# Editing a minibinder against a PadR domain from Pyrobaculum

The target is a Pyrobaculum protein containing the N-terminal domain of a PadR transcription regulator, and the sequence used here may cover only one domain. Its binding site is a stretch of helices and loops where aromatic and aliphatic side chains lie among charged ones.

Target sequence: MGPPPWAFISRRGLREVVLWLLSDRPMNGAEIIRAVEDFTWGFWRPSPGSVYPLLKQLEAEGLVSKRPDGRYELTESGRSAVKLIPWIRGPRLGAPRSIAEIIDELESWAMYITDVAITEPDRIAPYRERIRRIGELLSKI

The starting design is a minibinder with 76 residues and three helices: MDFFEEVWNRIDEITDEEFEFLKKLAFALLYELSDALREIHRSENPTPEMERRADMLFEMAFKTFVILNEVKRRRQ

Predicted complex (target, then binder):
Amino acid sequence: MGPPPWAFISRRGLREVVLWLLSDRPMNGAEIIRAVEDFTWGFWRPSPGSVYPLLKQLEAEGLVSKRPDGRYELTESGRSAVKLIPWIRGPRLGAPRSIAEIIDELESWAMYITDVAITEPDRIAPYRERIRRIGELLSKI
Amino acid sequence: MDFFEEVWNRIDEITDEEFEFLKKLAFALLYELSDALREIHRSENPTPEMERRADMLFEMAFKTFVILNEVKRRRQ
């Protein structure tokens, strides 16, 4: 019986996928294995023997750091090393964002929209009713 | 200009038919990548062309799955 189709993919692509996954949220090795499997809809389940040495290597290169809870997160250098998809922002992969992360993003976009409404009101005008409804929804909290 | 970037820019407009095509494409690219990497593994001196093909297939497969997972997320 030959090796599974994904056995050779781990040798090359895992680094890029792991850096991409960590740009979404911190994860330990077991969570990364599950996230790769979920990302590829079950096609690719990397082994611990591929993932844990890679994490140690990335840490030695200064691209990730290990948190006290055992999860790895990207350093600033690590975020610069994520090359594949510069046009995608925010979480794309199976794991939900925390409420805190969602609130941080919402505040940033709200500040941006407010600034645009002052300096370039015509860009906001088509969306004023939608924005008002969002405000009404949030005020119920 | 990139096909994947163009698809991403219209991600809310992806039809069921396009979604099914992208699924087939994702797995086809993974199998092609697996074959390309097996060829490199068996070679004593992989050529730059073999390396470029594997890199291209990996990038295409990865981008396709990013799109698929985002469409799936938005349809929930």

Every structure and outcome below is a computer's prediction about the interface, and nothing has been measured in a lab.

At the start, binder helix 1 leans on the target's Trp87 and Ile88. Helix 2 runs from target Trp41 and Phe43 to Phe8, Ile9 and Arg12. Helix 3 covers the target's Val17, Trp20 and Phe39 and also reaches Trp41. Each trial edits the binder's best version so far, called the working design, and is compared with it.

## Trial 1: Arg38, Leu68 and Asn69

Changing Arg38 to Tyr, Leu68 to Tyr and Asn69 to Met is computed to be highly unfavorable. In the working design, Arg38 on helix 2 touches target Phe8. On helix 3, Leu68 rests against target Trp41, while Asn69 hydrogen-bonds to that tryptophan and to the backbone of target Phe39. Methionine cannot reproduce those bonds, which may contribute, but the variant cannot be placed reliably, so its contacts are unknown.

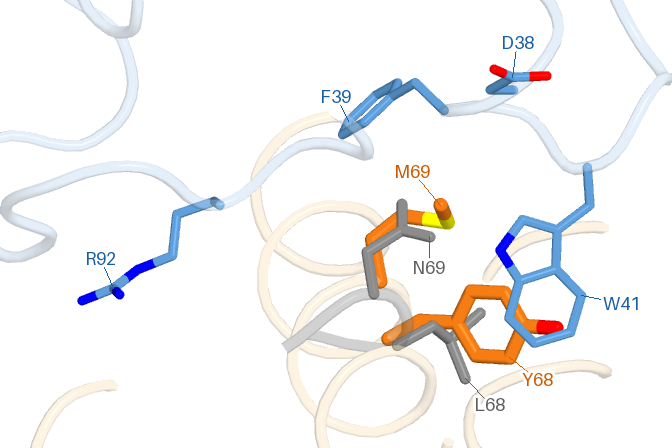
Asn69 to Met and Leu68 to Tyr, overlaid on the earlier pose, with old side chains gray, new ones orange and target residues, including Phe39 and Trp41, blue. Dashes in these pictures mark polar contacts in a single prediction; the discussion ignores those that don't recur across predictions.

## Trial 2: Ile40, Phe65 and Asn69

With Ile40 to Gln, Phe65 to Val and Asn69 to Ile, the modelled interaction gets much weaker. Ile40 on helix 2 only grazes target Arg12, but Phe65 on helix 3 covers target Phe39, Thr40 and Trp41. No dependable arrangement emerges for the variant. Valine's short reach and the removal of Asn69's amide are both plausible causes.

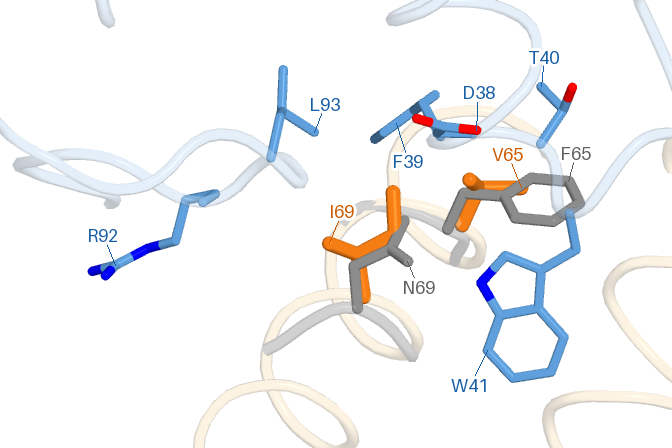
Phe65 to Val and Asn69 to Ile, overlaid on the earlier pose near target Phe39, Thr40 and Trp41.

## Trial 3: Leu37 and Phe65

The pair Leu37 to Ser and Phe65 to Pro is predicted to destabilize the complex severely. Leu37 on helix 2 nestles against target Phe8, Ile9 and Arg12. Serine offers little nonpolar surface, and proline tends to break a helix, so either edit could explain why the variant's placement is uncertain.

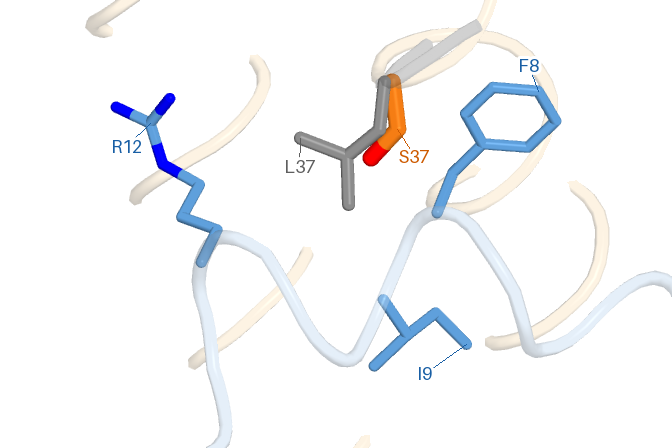
Leu37 to Ser, overlaid on the earlier pose beside target Phe8, Ile9 and Arg12.

## Trial 4: Leu33, Phe65 and Lys72

Editing Leu33 to Phe, Phe65 to Lys and Lys72 to Met is expected to hurt greatly. Leu33 on helix 2 meets target Ile9, and Lys72 on helix 3 lies along target Trp41. The new contacts are unresolved, though a charge at position 65 probably fits poorly beside the target's aromatic rings.

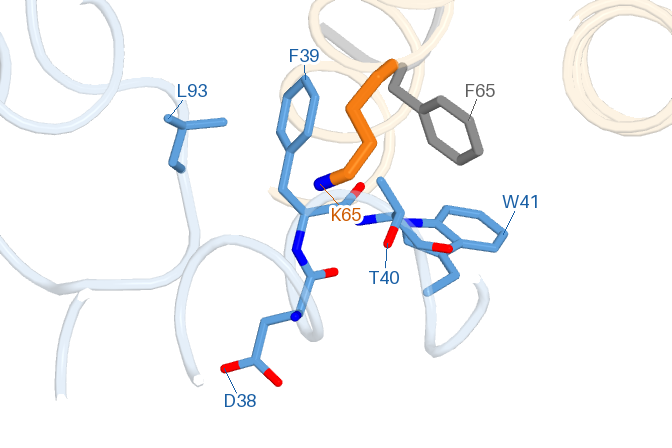
Phe65 to Lys, overlaid on the earlier pose by target Phe39, Thr40 and Trp41.

## Trial 5: Phe62, Phe65 and Glu70

A variant with Phe62 to Ile, Phe65 to Tyr and Glu70 to Met, all on helix 3, is far inferior by the score. Phe62 sits among target Val17, Trp20, Phe39, Leu84 and Ile85, whereas Glu70 has no consistent partner. Isoleucine may underfill that hydrophobic patch, but without a trustworthy model of the complex this remains a guess.

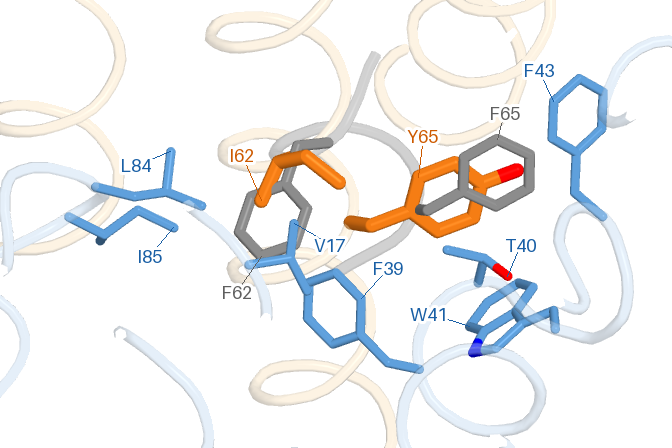
Phe62 to Ile and Phe65 to Tyr, with target Val17, Phe39, Trp41 and Leu84.

## Trial 6: Tyr31 and Ala54

Together, Tyr31 to Gln and Ala54 to Phe are computed to be unfavorable. Tyr31 on helix 2 contacts target Phe43, and Ala54 on helix 3 sits against target Arg12. Where the variant settles is unclear. It may suffer from losing one ring, or from adding another where only a methyl group stood.

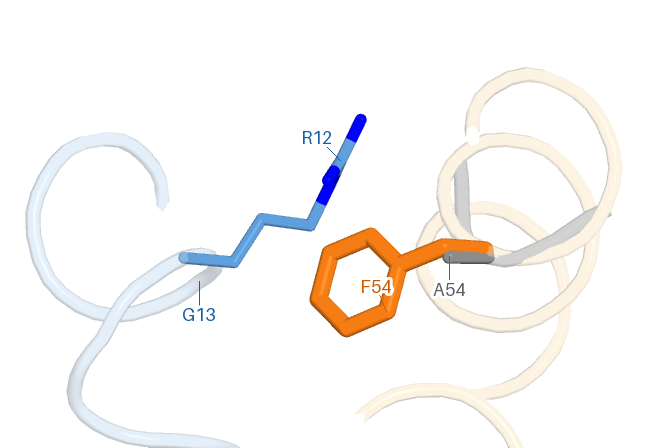
Ala54 to Phe, overlaid on the earlier pose next to target Arg12 and Gly13.

## Trial 7: Glu5, Phe65 and Glu70

After Glu5 to Val, Phe65 to Ser and Glu70 to Gly, the modelled interaction gets weaker. Glu5 on helix 1 originally touches target Trp87, and the variant's contacts cannot be read with confidence. Serine probably leaves target Phe39 less covered, and glycine may loosen helix 3. The starting sequence remains the working design.

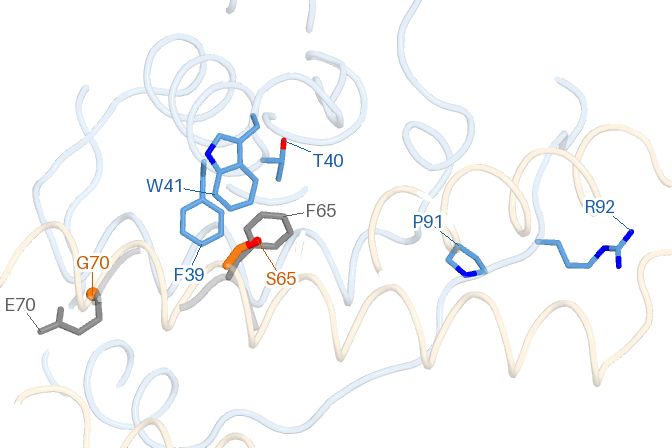
Phe65 to Ser and Glu70 to Gly, with target Phe39, Thr40, Trp41 and Arg92.

## Trial 8: Trp8 and Leu30

Changing Trp8 to Met and Leu30 to Met is predicted to stabilize the complex. On helix 2, Leu30 touches only target Phe43, while Met30 also reaches target Ile9 and Trp44. Its flexible, unbranched chain may follow this uneven surface better, although neither edit is tested alone.

On helix 1, Met8 gives up the tryptophan's contacts with target Trp87 and Ile88. Elsewhere, binder Phe27 picks up target Trp41, and binder Phe58 leaves target Glu16. Both edits enter the working design.

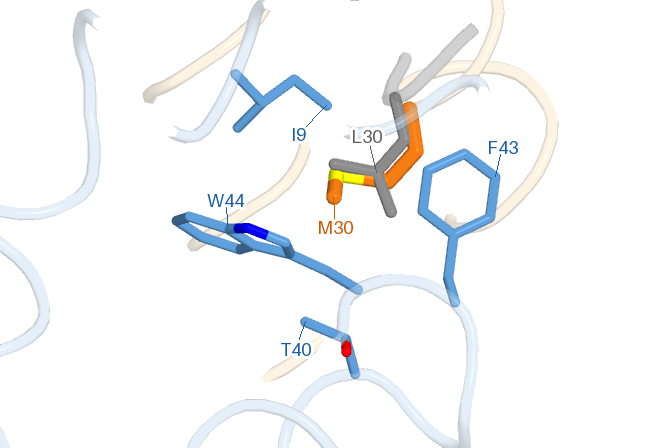
Leu30 to Met among target Ile9, Thr40, Phe43 and Trp44.

## Trial 9: Glu5, Leu37 and Phe65

The combination of Glu5 to Met, Leu37 to Tyr and Phe65 to Leu is expected to help. Glu5 by now lacks a stable contact, whereas Met5 lies against target Trp87. Tyr37 keeps target Phe8 and Ile9 and trades Arg12 for Ser10, to which it hydrogen-bonds. Leu65 retains target Phe39 and Thr40 but lets go of Trp41, so a ring at position 65 appears dispensable.

The binder also shifts, moving Met30 from target Ile9 and Trp44 to Thr40 and returning Phe58 to target Glu16. No single edit can claim the gain, and all three are carried forward.

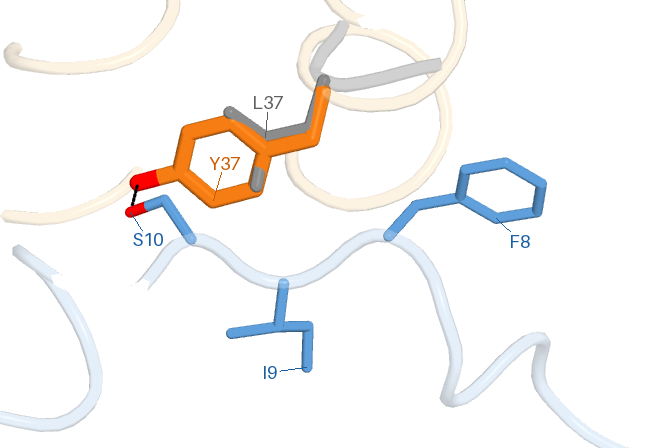
Leu37 to Tyr beside target Phe8, Ile9 and Ser10, with the old binder overlaid on the new pose.

## Trial 10: Asp2, Tyr31 and Tyr37

With Asp2 to Glu, Tyr31 to Glu and Tyr37 to Ala, the design is inferior by the score. Position 2 loses a marginal contact with target Trp87, and Glu31 still meets target Phe43. Ala37 keeps only target Phe8, forfeiting Ile9 and the hydrogen bond to Ser10, which is a likely cost. The binder also moves, taking its Phe4 and Met5 off target Trp87.

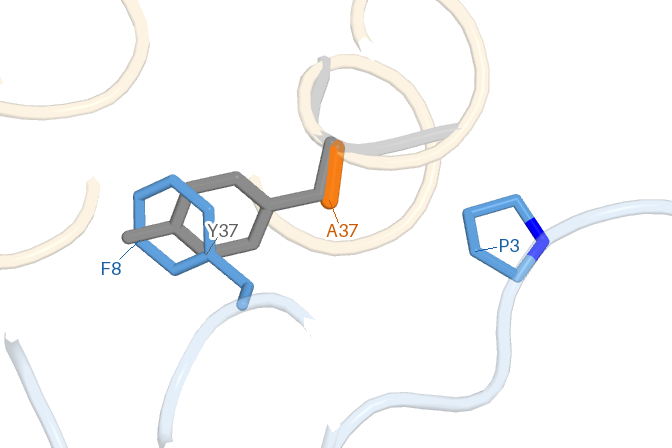
Tyr37 to Ala near target Pro3 and Phe8, with the old binder overlaid on the new pose.

## Trial 11: Asn9, Arg38 and Lys63

Editing Asn9 to Glu, Arg38 to Met and Lys63 to Leu leaves the modelled interaction about the same. Position 9 on helix 1 has no lasting contact either way. Met38 keeps target Phe8 and adds Pro5, while Leu63 on helix 3 keeps target Leu84 and loses Trp87. Binder Phe4 also leaves that tryptophan. Gains and losses may cancel, and the edits are not kept.

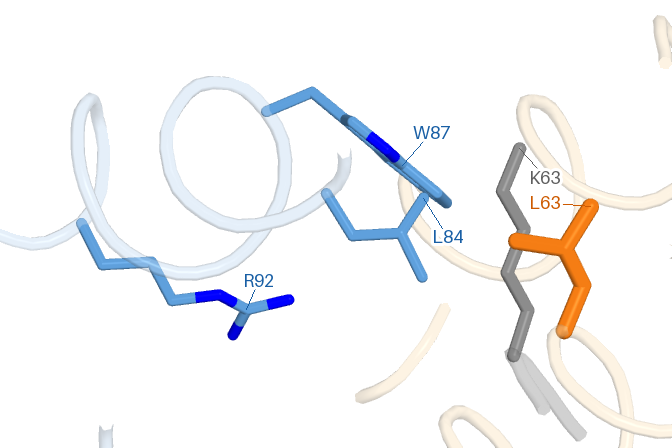
Lys63 to Leu with target Leu84, Trp87 and Arg92.

## Trial 12: Met1, Phe3 and Met30

The set Met1 to Glu, Phe3 to Ile and Met30 to Tyr is computed to be strongly unfavorable. Neither N-terminal position engages the target steadily, before or after. Tyr30 keeps target Thr40 and Phe43 and adds Trp6, but the binder is displaced: its Phe27 loses target Trp41, and its Phe4 and Met5 lose target Trp87. The bulkier ring may gain a local contact at the expense of the wider fit.

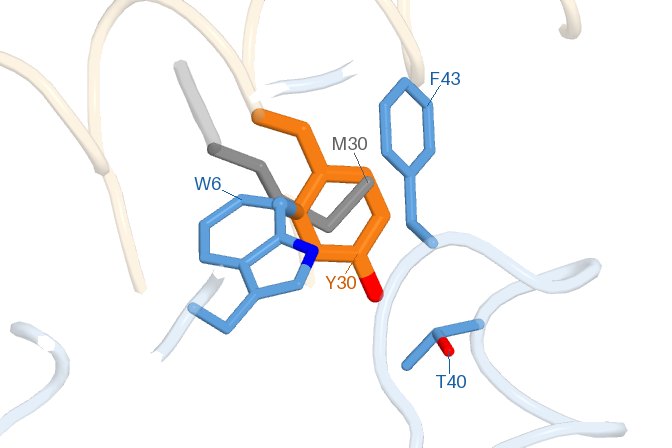
Met30 to Tyr with target Trp6, Thr40 and Phe43.

## Trial 13: Phe4, Met30 and Lys72

Changing Phe4 to Gln, Met30 to Phe and Lys72 to Ile is predicted to destabilize the complex greatly. The original residues touch target Trp87, the Thr40 and Phe43 patch, and Trp41, respectively, and the variant finds no convincing position. A rigid ring at position 30 is again a suspect, though the other edits could matter as much.

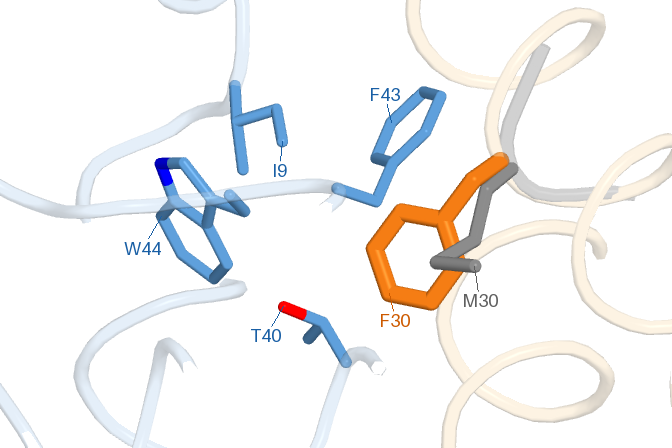
Met30 to Phe, overlaid on the earlier pose among target Ile9, Thr40, Phe43 and Trp44.

## Trial 14: Glu18, Arg38 and Leu68

Under Glu18 to Gln, Arg38 to Ile and Leu68 to Ile, the modelled interaction gets far weaker. Glu18 on helix 2 has no regular partner, while Arg38 meets target Phe8 and Leu68 meets target Trp41. Isoleucine branches close to the backbone and may suit these helical sites less well, but the new geometry is too uncertain to explain so large a drop.

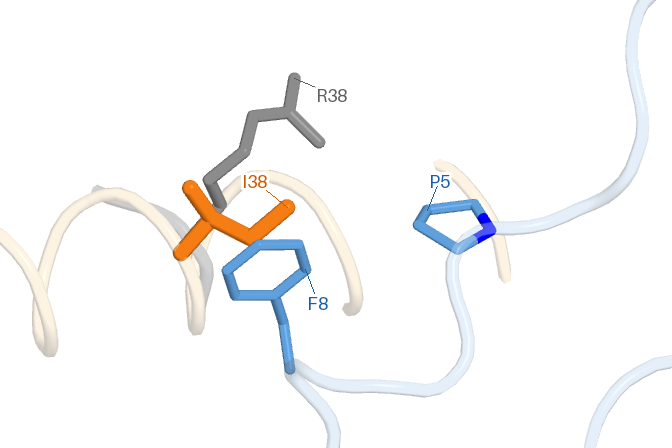
Arg38 to Ile, overlaid on the earlier pose near target Pro5 and Phe8.

## Trial 15: Phe27 and Leu65

Pairing Phe27 to Leu with Leu65 to Thr is expected to hurt badly. Phe27 on helix 2 spans target Trp41 and Phe43, and Leu65 covers the adjoining target Phe39 and Thr40. The variant cannot be positioned with confidence, but both edits remove nonpolar surface facing the same stretch of the target, a plausible reason for the loss.

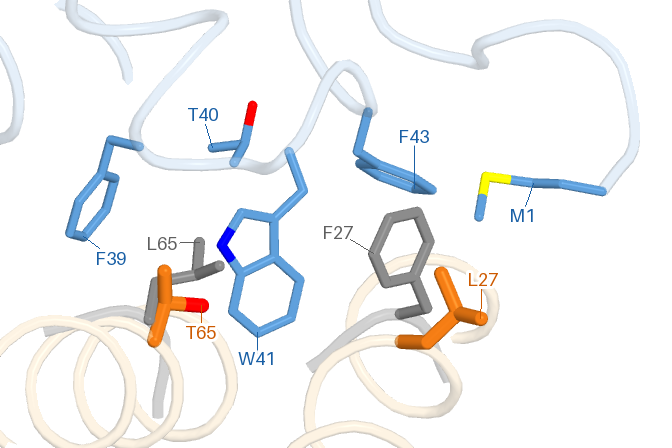
Leu65 to Thr and Phe27 to Leu, with target Phe39, Thr40, Trp41 and Phe43.

## Trial 16: Arg38, Lys63 and Arg74

A variant with Arg38 to Met, Lys63 to Leu and Arg74 to Ala is superior by the score. As the binder shifts, position 38 trades target Phe8 for Pro5, and Leu63 keeps target Trp87 while leaving Leu84. Salt bridges appear between binder Glu59 and target Arg12, and between binder Arg73 and target Asp24. Binder Phe4 and Asn69 lose packing against target Trp87 and Phe39, respectively.

Trial 11 shares the first two edits, so the difference lies in having Ala74, retaining Asn9, or both. Neither position contacts the target steadily, which suggests an indirect effect. All three edits join the working design.

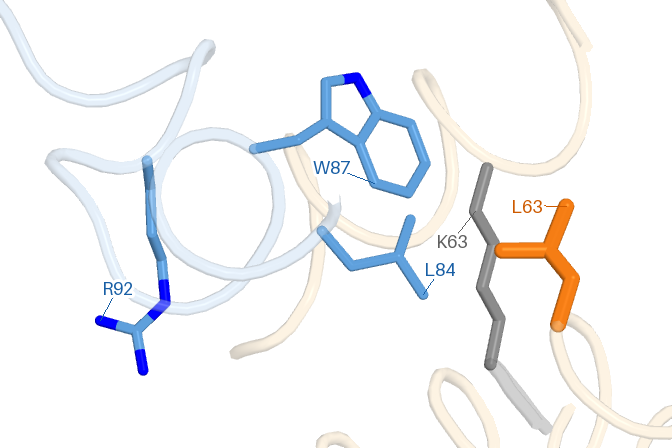
Lys63 to Leu beside target Leu84, Trp87 and Arg92.

## Trial 17: Met30 and Phe58

Editing Met30 to Leu and Phe58 to Tyr is computed to be very unfavorable. Leu30 keeps target Phe43 but loses Thr40. On helix 3, Tyr58 stays against target Gly13 and Glu16 and hydrogen-bonds to the glutamate, but loses target Val17. Binder Tyr37 and Phe62 also slip off target Ser10 and Glu16, respectively. The new bond apparently does not repay the lost packing, and the edits are dropped.

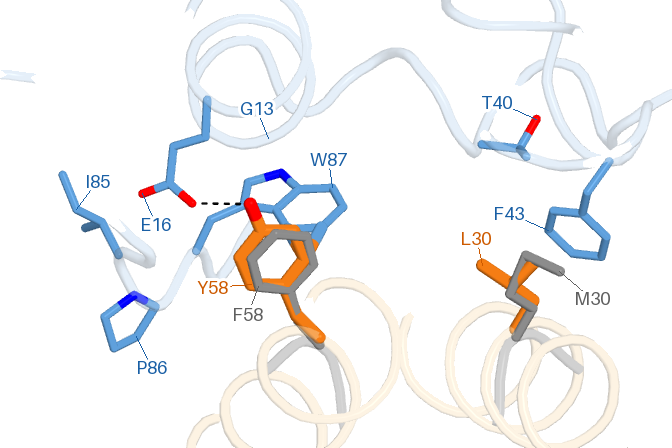
Phe58 to Tyr and Met30 to Leu near target Gly13, Glu16, Thr40 and Phe43, with the old binder overlaid on the new pose.

## The final design

The best design overall comes from trial 16: MDFFMEVMNRIDEITDEEFEFLKKLAFALMYELSDAYMEIHRSENPTPEMERRADMLFEMAFLTLVILNEVKRARQ

It carries Glu5 to Met, Trp8 to Met, Leu30 to Met, Leu37 to Tyr, Arg38 to Met, Lys63 to Leu, Phe65 to Leu and Arg74 to Ala. It is far superior to the start by the score, and its interface is predicted with confidence.

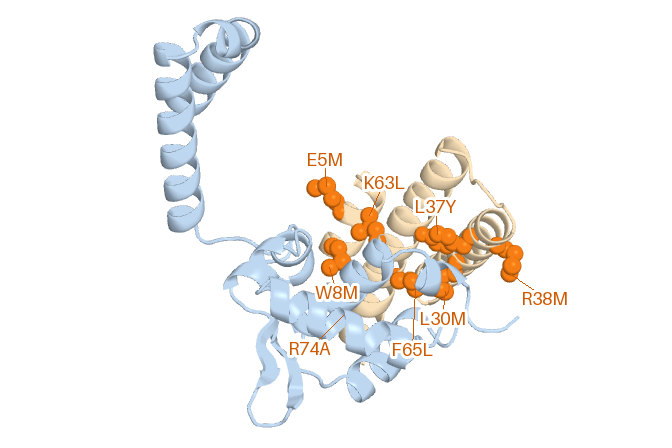
The whole final complex, with the target pale blue, the binder pale orange and side chains that differ from the start as orange spheres.

## What this target wants from a binder

The predictions favor a hydrophobic face on helix 3, with Phe58, Phe62, Leu65 and Val66 covering target Val17, Trp20, Phe39 and Thr40. Binder Asn69 supplies hydrogen bonds to target Trp41 and the Phe39 backbone, while binder Phe19, Lys23, Leu68 and Lys72 surround that tryptophan.

On helix 2, they favor aromatic Phe27 and Tyr31 and flexible Met30 around target Phe43, with Tyr37 against target Ile9 and Ser10. Nonpolar side chains at binder positions 5, 8, 63 and 67 cover target Trp87 and Ile88. Binder Glu59, Glu70 and Arg73 pair with target Arg12, Arg89 and Asp24, although Glu59 and Arg73 also lie near like charges.

Because edits always come in groups, the warnings are inferences. The predictions disfavor designs that replace Asn69, shrink positions 27, 37 or 62, or put a ring at position 30. At position 65 they accept leucine or phenylalanine, while every design with a smaller, more polar or charged residue there fares worse.